A binder for this site on a Sel1 repeat family protein from a Flavobacteriales bacterium faces a mixed chemical problem. The target's helices present methionine, leucine and aromatic side chains alongside lysines and acidic residues, so a partner has to accommodate oily surface and charges of both signs. The candidate here was a 68-residue, three-helix minibinder. All structures and changes in binding below were computed, not measured.

Target sequence: MLRKADEEGDAEAAYALGTWHLFGKHVPLDARVAARYLKRATDRNFPDAAYDLAVSHEKGVGVPKDLGKAFSLYMKAALLGDQQAMYEVGRCFYWGVGTEKDRDAARVWFDAYDRDRNGPDQPVKRRRVRRTPIKVS

Starting binder: RLSAEDWRRMVELLKNPAVRRRFASSLNAALDQIEAEDDDDDDDTSAAISSSFRQFQASVREFLRRQQ

Folding the sequences together gives this model.
């Protein structure tokens, strides 16, 4: 059981428990509980959790919709090295999602995304491993 | 507050793990304050960045200034 590792501060355990509640794996589906675990993992600097929590705030899944918070969480994930989050920061600047529209800043972050993805051995396709947000109960 | 050139310089510096950790830590503090300060949900029309995120940007600008 992951709960003991989470109680001891394990960021990956908190993230796993969050995704369990997002998708109803081993536990009943509960978006509010998922967001709380994702926040614990985010506070423990787990990049995937920051990304998933940003999506939750952008869509209002398990938390009130808050585009400014979503943008800041995408930024945190990007700073922690999440390549897909760099793209999302660029998108936020491009369309003004949670921030002022700034297409010059967007290009900077899109270029950062491309540079990390386009290493000699890296595929050009986007990551597809992230799960979609659960529906609100 | 940060120009596109500032963002570009920041992104280049993120190749350094210590700098990455420093900026992530600064953003953690801002995120904690955003959660505490945003109880009221006072205004989406200030579609600008929260004051706490502006503090993060200020810390980035200060770091970039010291690098010049």
């Amino acid at each position: 059981m992951l709960r003991k590792a989470d109680e001891e501060g394990d960021a990956e355990a908190a993230y796993a428990l969050g995704t369990w509640h997002l998708f109803g794996k081993h536990v009943p589906l509960d978006a509010r509980v998922a967001a709380r675990y994702l926040k614990r993992a985010t506070d423990r600097n787990f990049p995937d959790a920051a990304y998933d929590l940003a999506v939750s705030h952008e869509k209002g899944v398990g938390v009130p919709k808050d585009l400014g918070k979503a943008f800041s969480l995408y930024m945190k994930a990007a700073l922690l090295g999440d390549q897909q989050a760099m793209y999302e920061v660029g998108r936020c600047f491009y369309w003004g999602v949670g921030t002022e529209k700034d297409r010059d800043a967007a290009r900077v972050w899109f270029d950062a995304y491309d540079r990390d993805r386009n290493g000699p051995d890296q595929p050009v396709k986007r990551r597809r491993v992230r799960r979609t947000p659960i529906k609100v109960s | 507050r940060l120009s596109a050139e500032d963002w570009r310089r920041m992104v280049e510096l993120l190749k350094n793990p210590a700098v990455r950790r420093r900026f992530a830590s600064s953003l953690n503090a801002a995120l904690d304050q955003i959660e505490a300060e945003d109880d009221d949900d006072d205004d989406d029309t200030s579609a600008a960045i929260s004051s706490s995120f502006r503090q993060f940007q200020a810390s980035v600008r200060e770091f970039l200034r010291r690098q010049q």

Each design added mutations to the best binder so far, called the parent, and was compared with it.

## Design 1: Phe53→Leu

Phe53, in the binder's third helix, rested against the target's Phe71 and Met75. In the prediction, placing Phe53→Leu in the parent seemed unfavorable to binding. Leucine kept Phe71 but lost Met75, probably because it lacks the ring's reach.

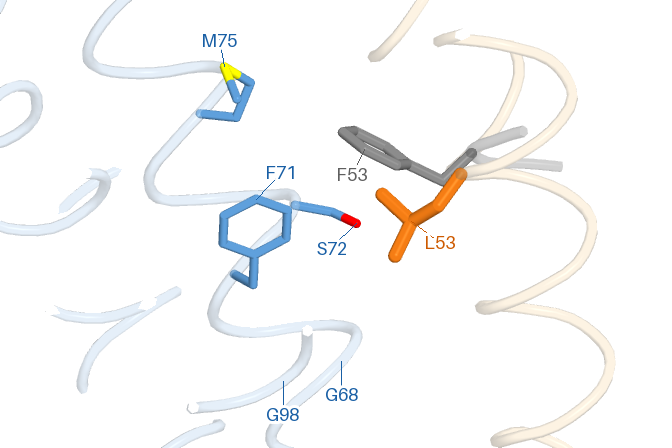
Phe53→Leu near target Phe71 and Met75, with the old side chain gray, the new one orange and target residues blue. In every panel, a dashed line is a polar contact in that particular model; the description keeps to bonds found in a majority of the models.

## Design 2: Ala24→Arg + Leu27→Val + Glu35→Gln

Along the binder's second helix, Ala24 touched target Leu80, Leu27 lay against target Met75 and Lys76, and Glu35 formed a salt bridge with target Lys39. If tested, this design would be expected to come out far behind the parent. It could not be placed reliably on the target, and the blame cannot be divided among added bulk, a shortened hydrophobe and a removed charge.

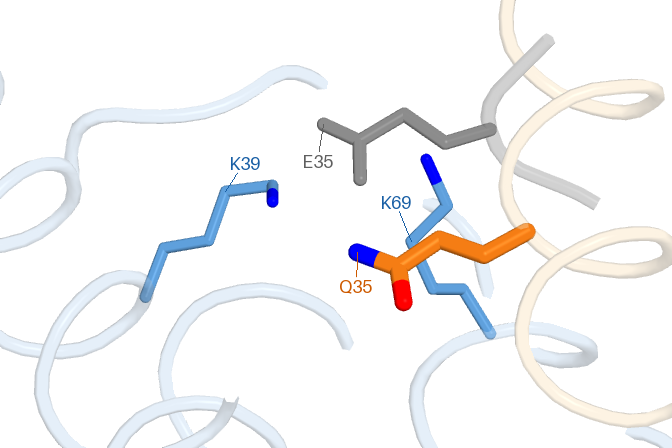
Glu35→Gln near target Lys39 and Lys69, with the variant laid onto the parent's pose.

## Design 3: Leu27→Tyr + Glu35→Gln + Phe53→Ile

The binder's Leu27 and Phe53 both met target Met75, while its Glu35 paired with target Lys39. By calculation, the combination appeared to compromise binding severely. No trustworthy bound arrangement emerged. Losing the ring at position 53 may have contributed, as in Design 1.

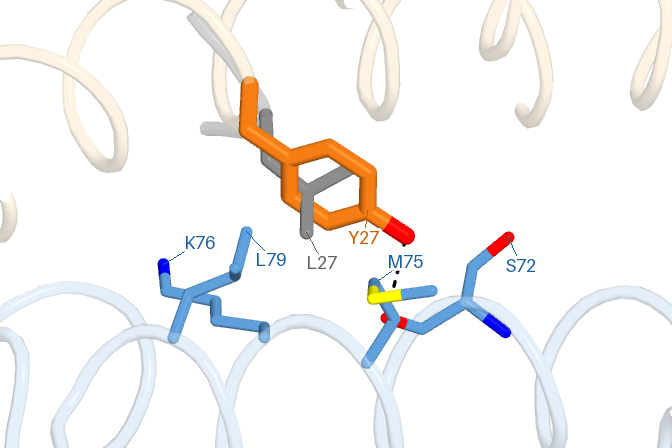
Leu27→Tyr beside target Met75, Lys76 and Leu79.

## Design 4: Val11→Asn

Val11, in the binder's first helix, leaned on target Trp109. As modelled, the Val11→Asn mutant looked like a step backward. Asparagine still reached Trp109, but despite some gains elsewhere, binder Leu27 lost target Met75 and Lys76, and binder Leu31 lost target Leu73. A polar amide is costly to take out of water and probably suited the aromatic surface poorly.

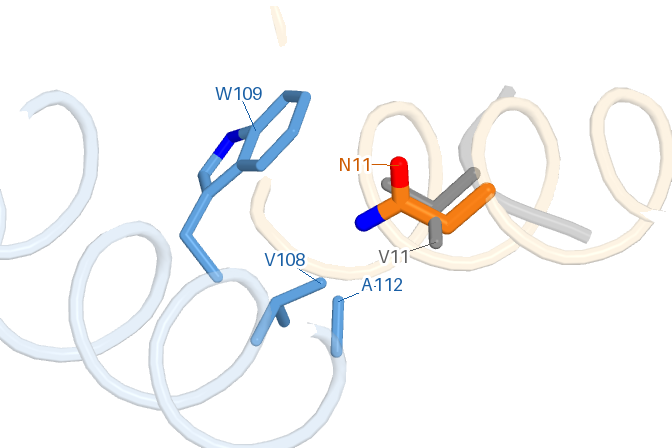
Val11→Asn with target Val108, Trp109 and Ala112.

## Design 5: Leu27→Glu

The binder's Leu27 sat against target Met75 and Lys76. The model said Leu27→Glu greatly weakened the interface, and it offered no dependable structure for the complex. Even with a lysine nearby, the likely problem was burying a carboxylate where hydrocarbon had been.

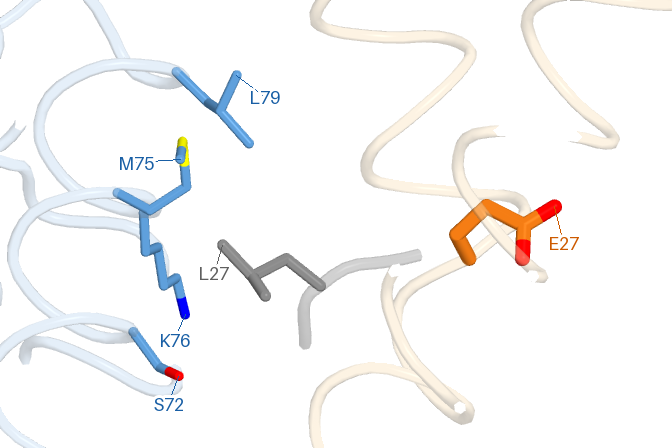
Leu27→Glu, overlaid on the parent's pose, near target Met75, Lys76 and Leu79.

## Design 6: Arg8→Leu

Arg8, on the binder's first helix, lay across target Val108. The computed verdict on Arg8→Leu was that it seemed to hurt binding. Leucine retained Val108, binder Arg1 gained a salt bridge to target Glu100, and binder Met10 reached target Trp109. These contacts do not explain the decline.

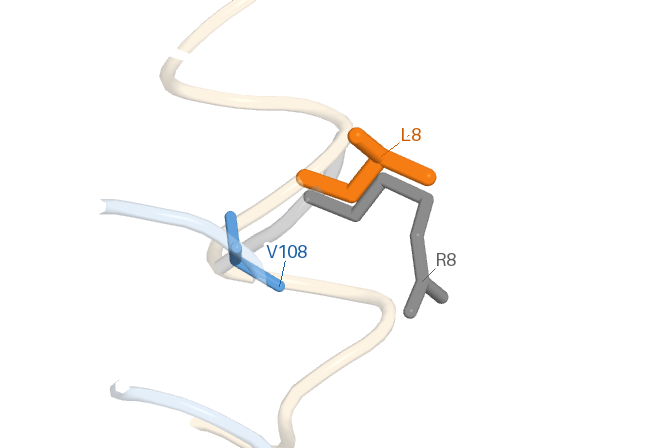
Arg8→Leu next to target Val108.

## Design 7: Val11→Ile + Phe23→Leu + Glu35→Asp

The binder's Val11, Phe23 and Glu35 contacted the target's Trp109, Leu79 and Lys39, respectively. Placed in the parent, these mutations seemed favorable to predicted binding, and all were carried forward.

Ile11 covered target Ala112 as well as Trp109, Leu23 only grazed Leu79, and Asp35 formed salt bridges with target Lys39 and Lys69. The Arg1 and Met10 contacts from Design 6 also appeared. Fuller packing or better charge pairing could account for the gain, but no mutation was tested alone.

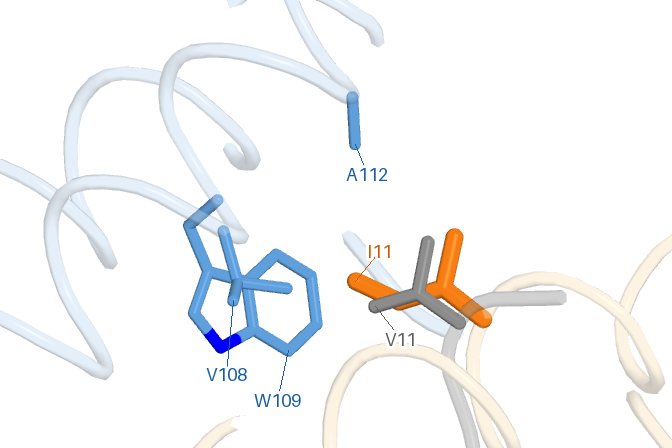
Val11→Ile with target Val108, Trp109 and Ala112.

## Design 8: Trp7→Ser + Leu23→Val + Ile49→Thr

In the new parent, Trp7 of the first helix nestled among target Met75, Phe93 and Trp109. Leu23 skimmed target Leu79, and Ile49 of the third helix met target Gly68. In a test, this design would be predicted to finish far behind the parent.

Ser7 touched target Val108 and hydrogen-bonded to Trp109 but gave up Met75 and Phe93, while Val23 and Thr49 made only marginal contact. The binder shifted, and its Leu27 lost its packing. Removing the large indole ring is a plausible main cause, though it was not isolated.

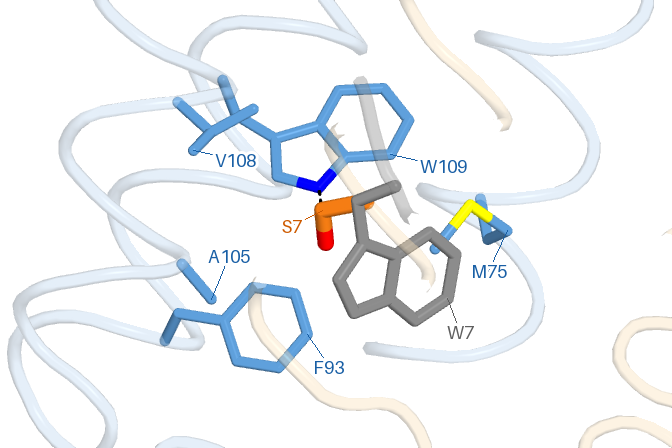
Trp7→Ser among target Met75, Phe93, Val108 and Trp109.

## Design 9: Leu27→Ser

The parent's Leu27 spanned target Met75, Lys76 and Leu79. According to the prediction, Leu27→Ser appeared to compromise binding badly. Serine was left with just a faint touch on Leu79. Since it is uncharged, the trouble with glutamate in Design 5 probably went beyond charge: both put a polar group in place of nonpolar packing.

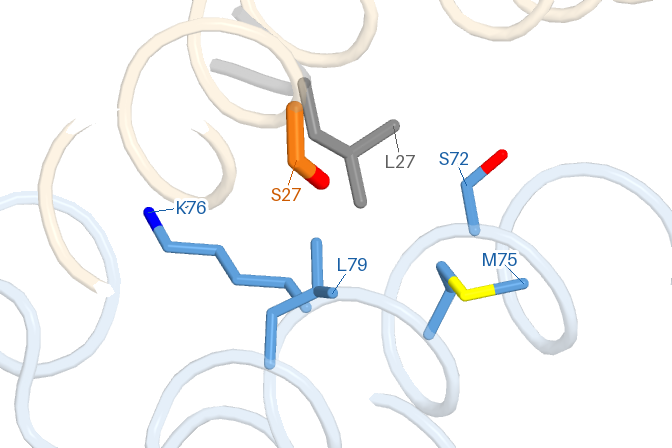
Leu27→Ser facing target Met75, Lys76 and Leu79.

## Design 10: Leu2→Asn + Arg8→Trp + Ile49→Leu

Leu2, in the binder's opening loop, brushed target Asp102, while Arg8 and Ile49 rested on target Val108 and Gly68. Frankly, the modelled mutant looked like a long step backward. Without a reliable placement, no contact could be blamed, though replacing Arg8 had already been costly in Design 6.

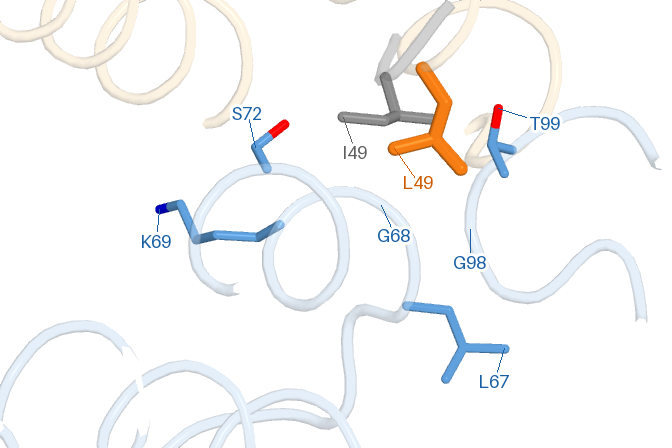
Ile49→Leu near target Gly68, Ser72 and Thr99.

## Design 11: Ala24→Val

Ala24, in the binder's second helix, touched target Leu80. The model said Ala24→Val strengthened the interface, and this design became the parent. Valine kept Leu80 and added target Leu79. Its extra methyl groups probably filled space beside these leucines, burying more nonpolar surface with little added bulk.

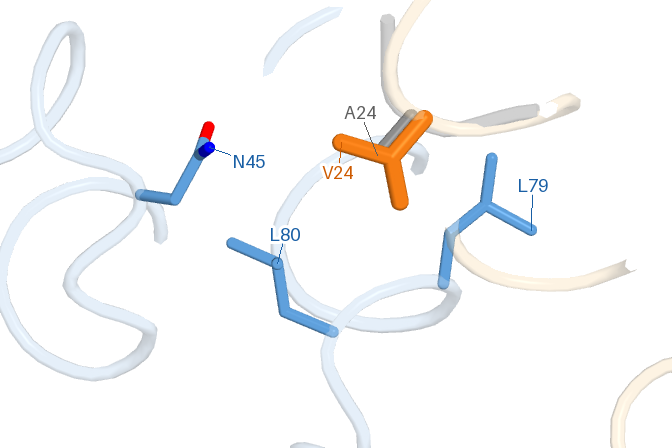
Ala24→Val beside target Asn45, Leu79 and Leu80.

## Design 12: Asp38→Glu

Asp38, in the binder's second helix, paired with target Lys69 but also sat near the like-charged target Asp66. The computed reading of Asp38→Glu was that it seemed not to matter for binding, so the parent stayed. Glutamate lost the salt bridge and remained near Asp66, suggesting that this bridge contributed little.

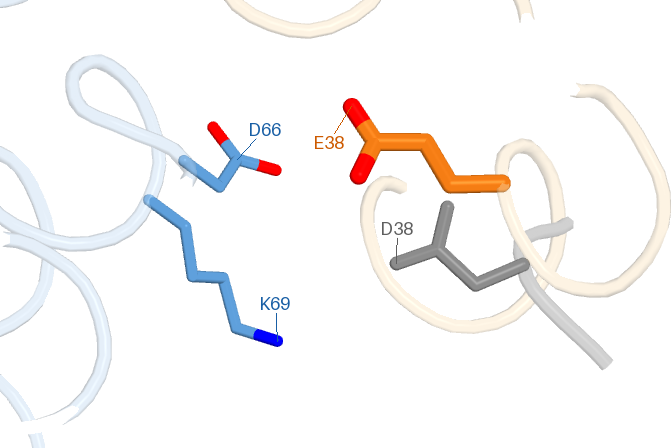
Asp38→Glu with target Asp66 and Lys69.

## Design 13: Val24→Ile + Leu27→Asp + Glu37→Leu

On the binder's second helix, Val24 covered target Leu79 and Leu80, Leu27 met target Met75, Lys76 and Leu79, and Glu37 had no lasting partner. Together, the mutations seemed strongly unfavorable to predicted binding.

Ile24 kept only Leu80, Asp27 held no stable contact, and Leu37 grazed target Lys69 and Ser72. Binder Asn28 also lost its hydrogen bonds to target Asn45 and Lys76. The earlier single mutations at position 27 make aspartate the leading suspect.

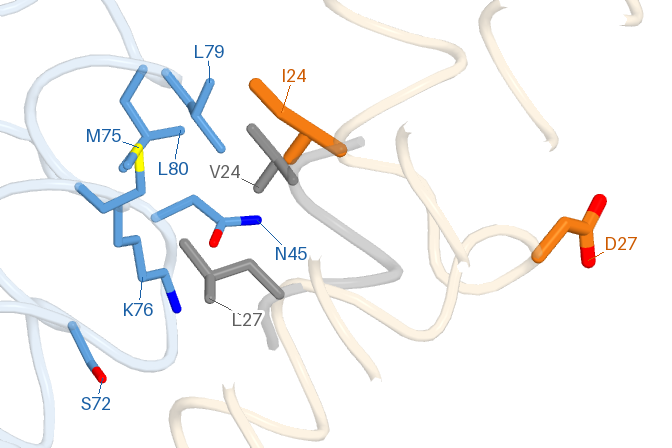
Val24→Ile + Leu27→Asp near target Met75, Lys76, Leu79 and Leu80.

## Design 14: Leu2→Phe + Leu31→Glu + Asp35→Val

Binder Leu2 lightly touched target Asp102. In the second helix, Leu31 lay on target Ser72, Leu73 and Lys76, and Asp35 bridged target Lys39 and Lys69. If tested, this design would be expected to trail the parent.

Glu31 scarcely reached Ser72, and neither Phe2 nor Val35 engaged the target steadily. Some like-charge pairings disappeared, but the lost packing and salt bridges presumably outweighed that relief.

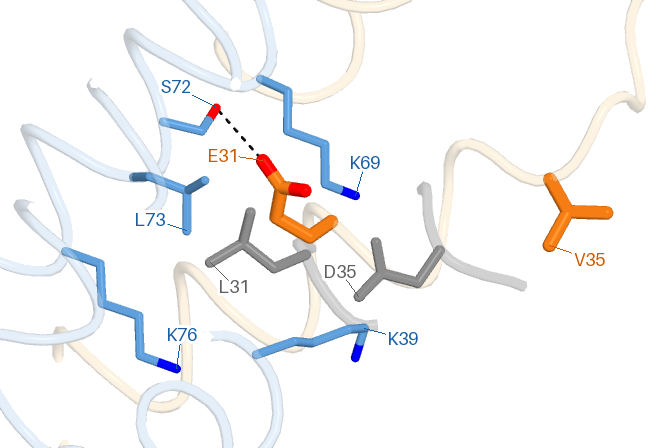
Leu31→Glu + Asp35→Val with target Lys39, Lys69, Ser72, Leu73 and Lys76.

## Design 15: Asp6→Glu

Asp6, in the binder's first helix, had no consistent contact with the target. By calculation, Asp6→Glu appeared neutral, and it was not kept. Glutamate found no partner either, which fits the result, although binder Arg54 picked up a salt bridge to target Glu100.

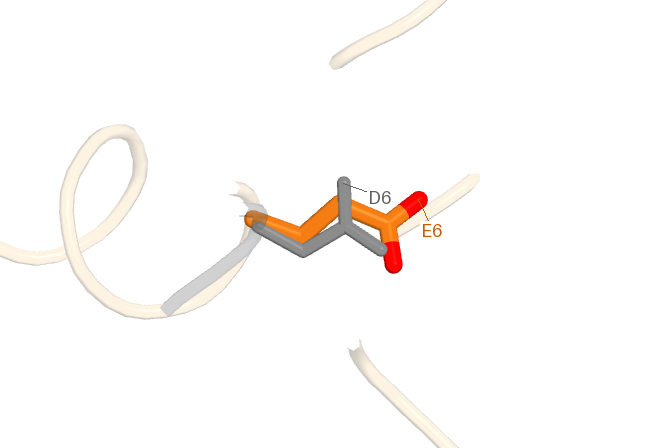
Asp6→Glu, with no target residue close enough to be drawn.

## Design 16: Arg20→Gln

Arg20, in the binder's second helix, leaned against target Leu79. As modelled, the Arg20→Gln mutant looked like a wash, and the parent was retained. Glutamine hydrogen-bonded to the backbone of Leu79, perhaps trading packing for an interaction of similar worth.

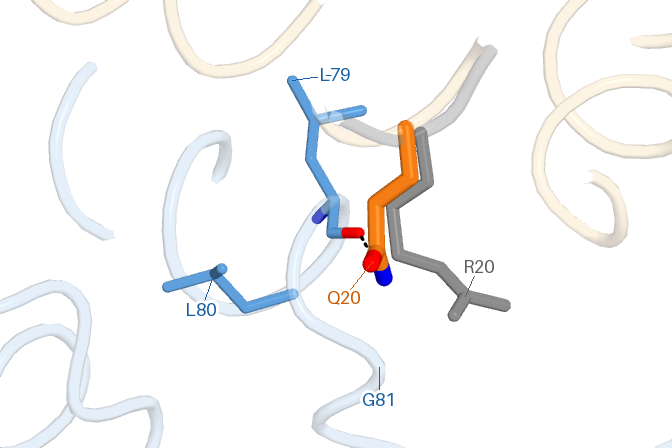
Arg20→Gln near target Leu79, Leu80 and Gly81.

## Design 17: Val24→Leu + Ala30→Phe + Thr45→Ala

Binder Val24 sat on target Leu79 and Leu80, whereas Ala30 in the same helix and Thr45 in a loop had no regular partners. The model said these mutations weakened the interface substantially.

Leu24 lost Leu79, as did binder Met10. Phe30 stayed unengaged, and Ala45 just brushed target Asp66. Leucine may have fitted less neatly than valine, but these modest changes do not fully explain so large a drop.

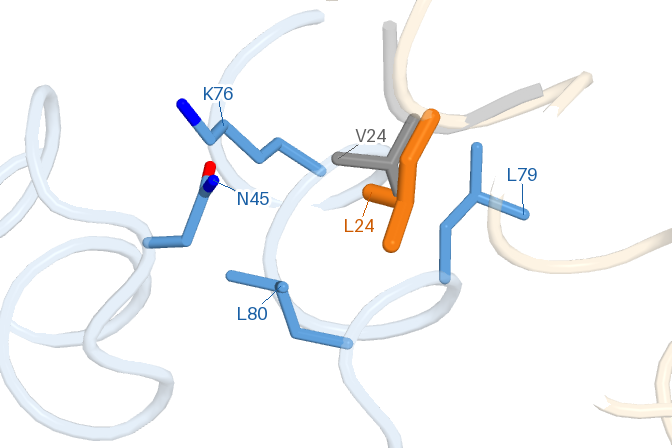
Val24→Leu beside target Asn45, Lys76, Leu79 and Leu80.

## Design 18: Trp7→Leu + Leu23→Phe + Val24→Leu

Binder Trp7 contacted target Met75, Phe93 and Trp109, Leu23 skimmed target Leu79, and Val24 covered target Leu79 and Leu80. The prediction for this set was that it seemed to hurt binding greatly. No convincing complex emerged. Phe23 had been accommodated in the starting binder, so suspicion falls more on positions 7 and 24.

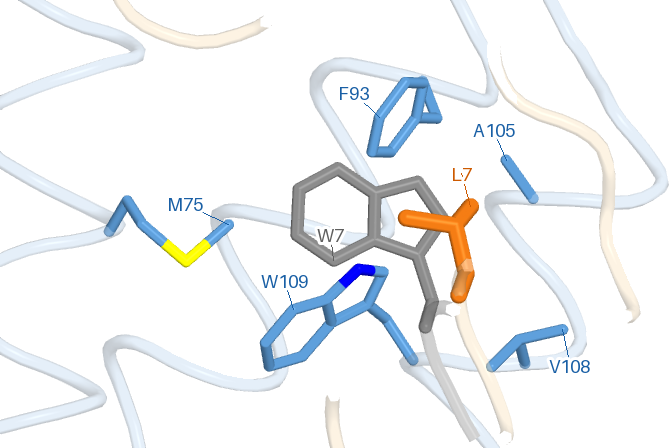
Trp7→Leu among target Met75, Phe93 and Trp109.

## Design 19: Arg8→Ile + Leu27→Ala + Leu31→Met

Binder Arg8 touched target Val108, while Leu27 and Leu31 lay along the target helix carrying Ser72 through Leu79. Placed in the parent, these mutations seemed unfavorable to computed binding.

Ile8 kept Val108, Ala27 retained only a glancing contact with Leu79, and Met31 held target Leu73 and Lys76 but lost Ser72. Binder Trp7 and Phe53 gained packing, which may have partly offset the gap at position 27.

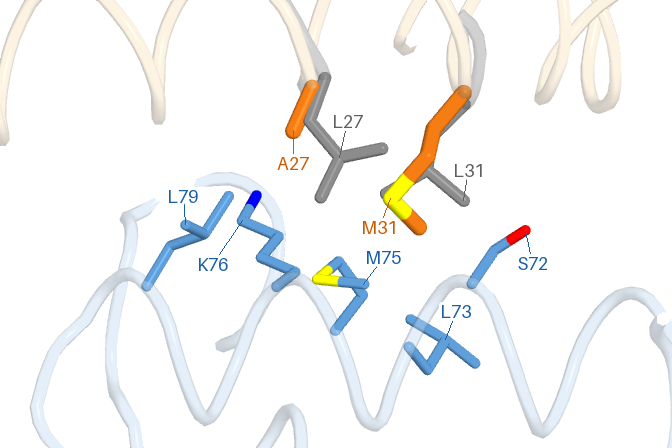
Leu27→Ala + Leu31→Met against target Ser72, Leu73, Met75, Lys76 and Leu79.

## What the predictions favor

The best binder was Design 11, which carried Val11→Ile + Phe23→Leu + Ala24→Val + Glu35→Asp. It was predicted to bind far better than the start, and its interface was modelled with confidence.

Final binder: RLSAEDWRRMIELLKNPAVRRRLVSSLNAALDQIDAEDDDDDDDTSAAISSSFRQFQASVREFLRRQQ

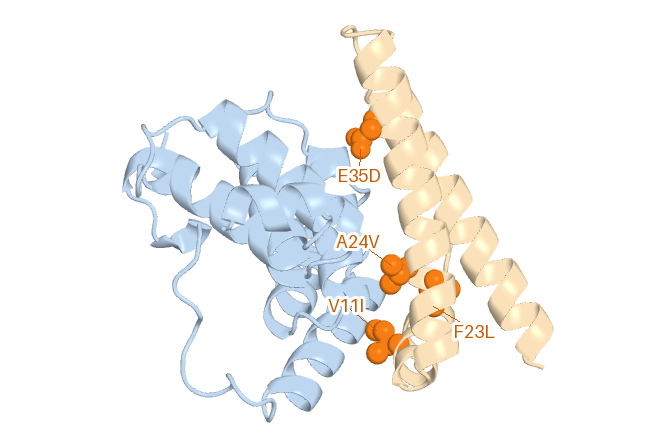
The final complex, with the target pale blue, the binder pale orange and side chains that differ from the start as orange spheres.

The predictions favor a closely fitted nonpolar core. The clearest case is binder Leu27, against target Met75, Lys76 and Leu79: every design that replaced it fell behind. Single mutations also support valine at binder position 24 beside target Leu79 and Leu80, phenylalanine at 53 across target Phe71 and Met75, and a branched hydrophobe at 11 against target Trp109. The binder's Trp7 and Leu31 look worth keeping too, though that evidence comes from combined mutations.

Around this core, the favored binder has Asp35 between target Lys39 and Lys69, Asn28 hydrogen-bonded to target Asn45 and Lys76, and Arg8 over target Val108. Of these, only Arg8 was tested alone. The swaps tried at binder positions 6, 20 and 38 made little predicted difference.

The predictions argue against polar or undersized residues in the core, and against assuming that greasier or larger is better. Leucine fared worse than arginine at position 8, and residues larger than valine at 24 appeared only in designs that fell far behind, although always alongside other mutations.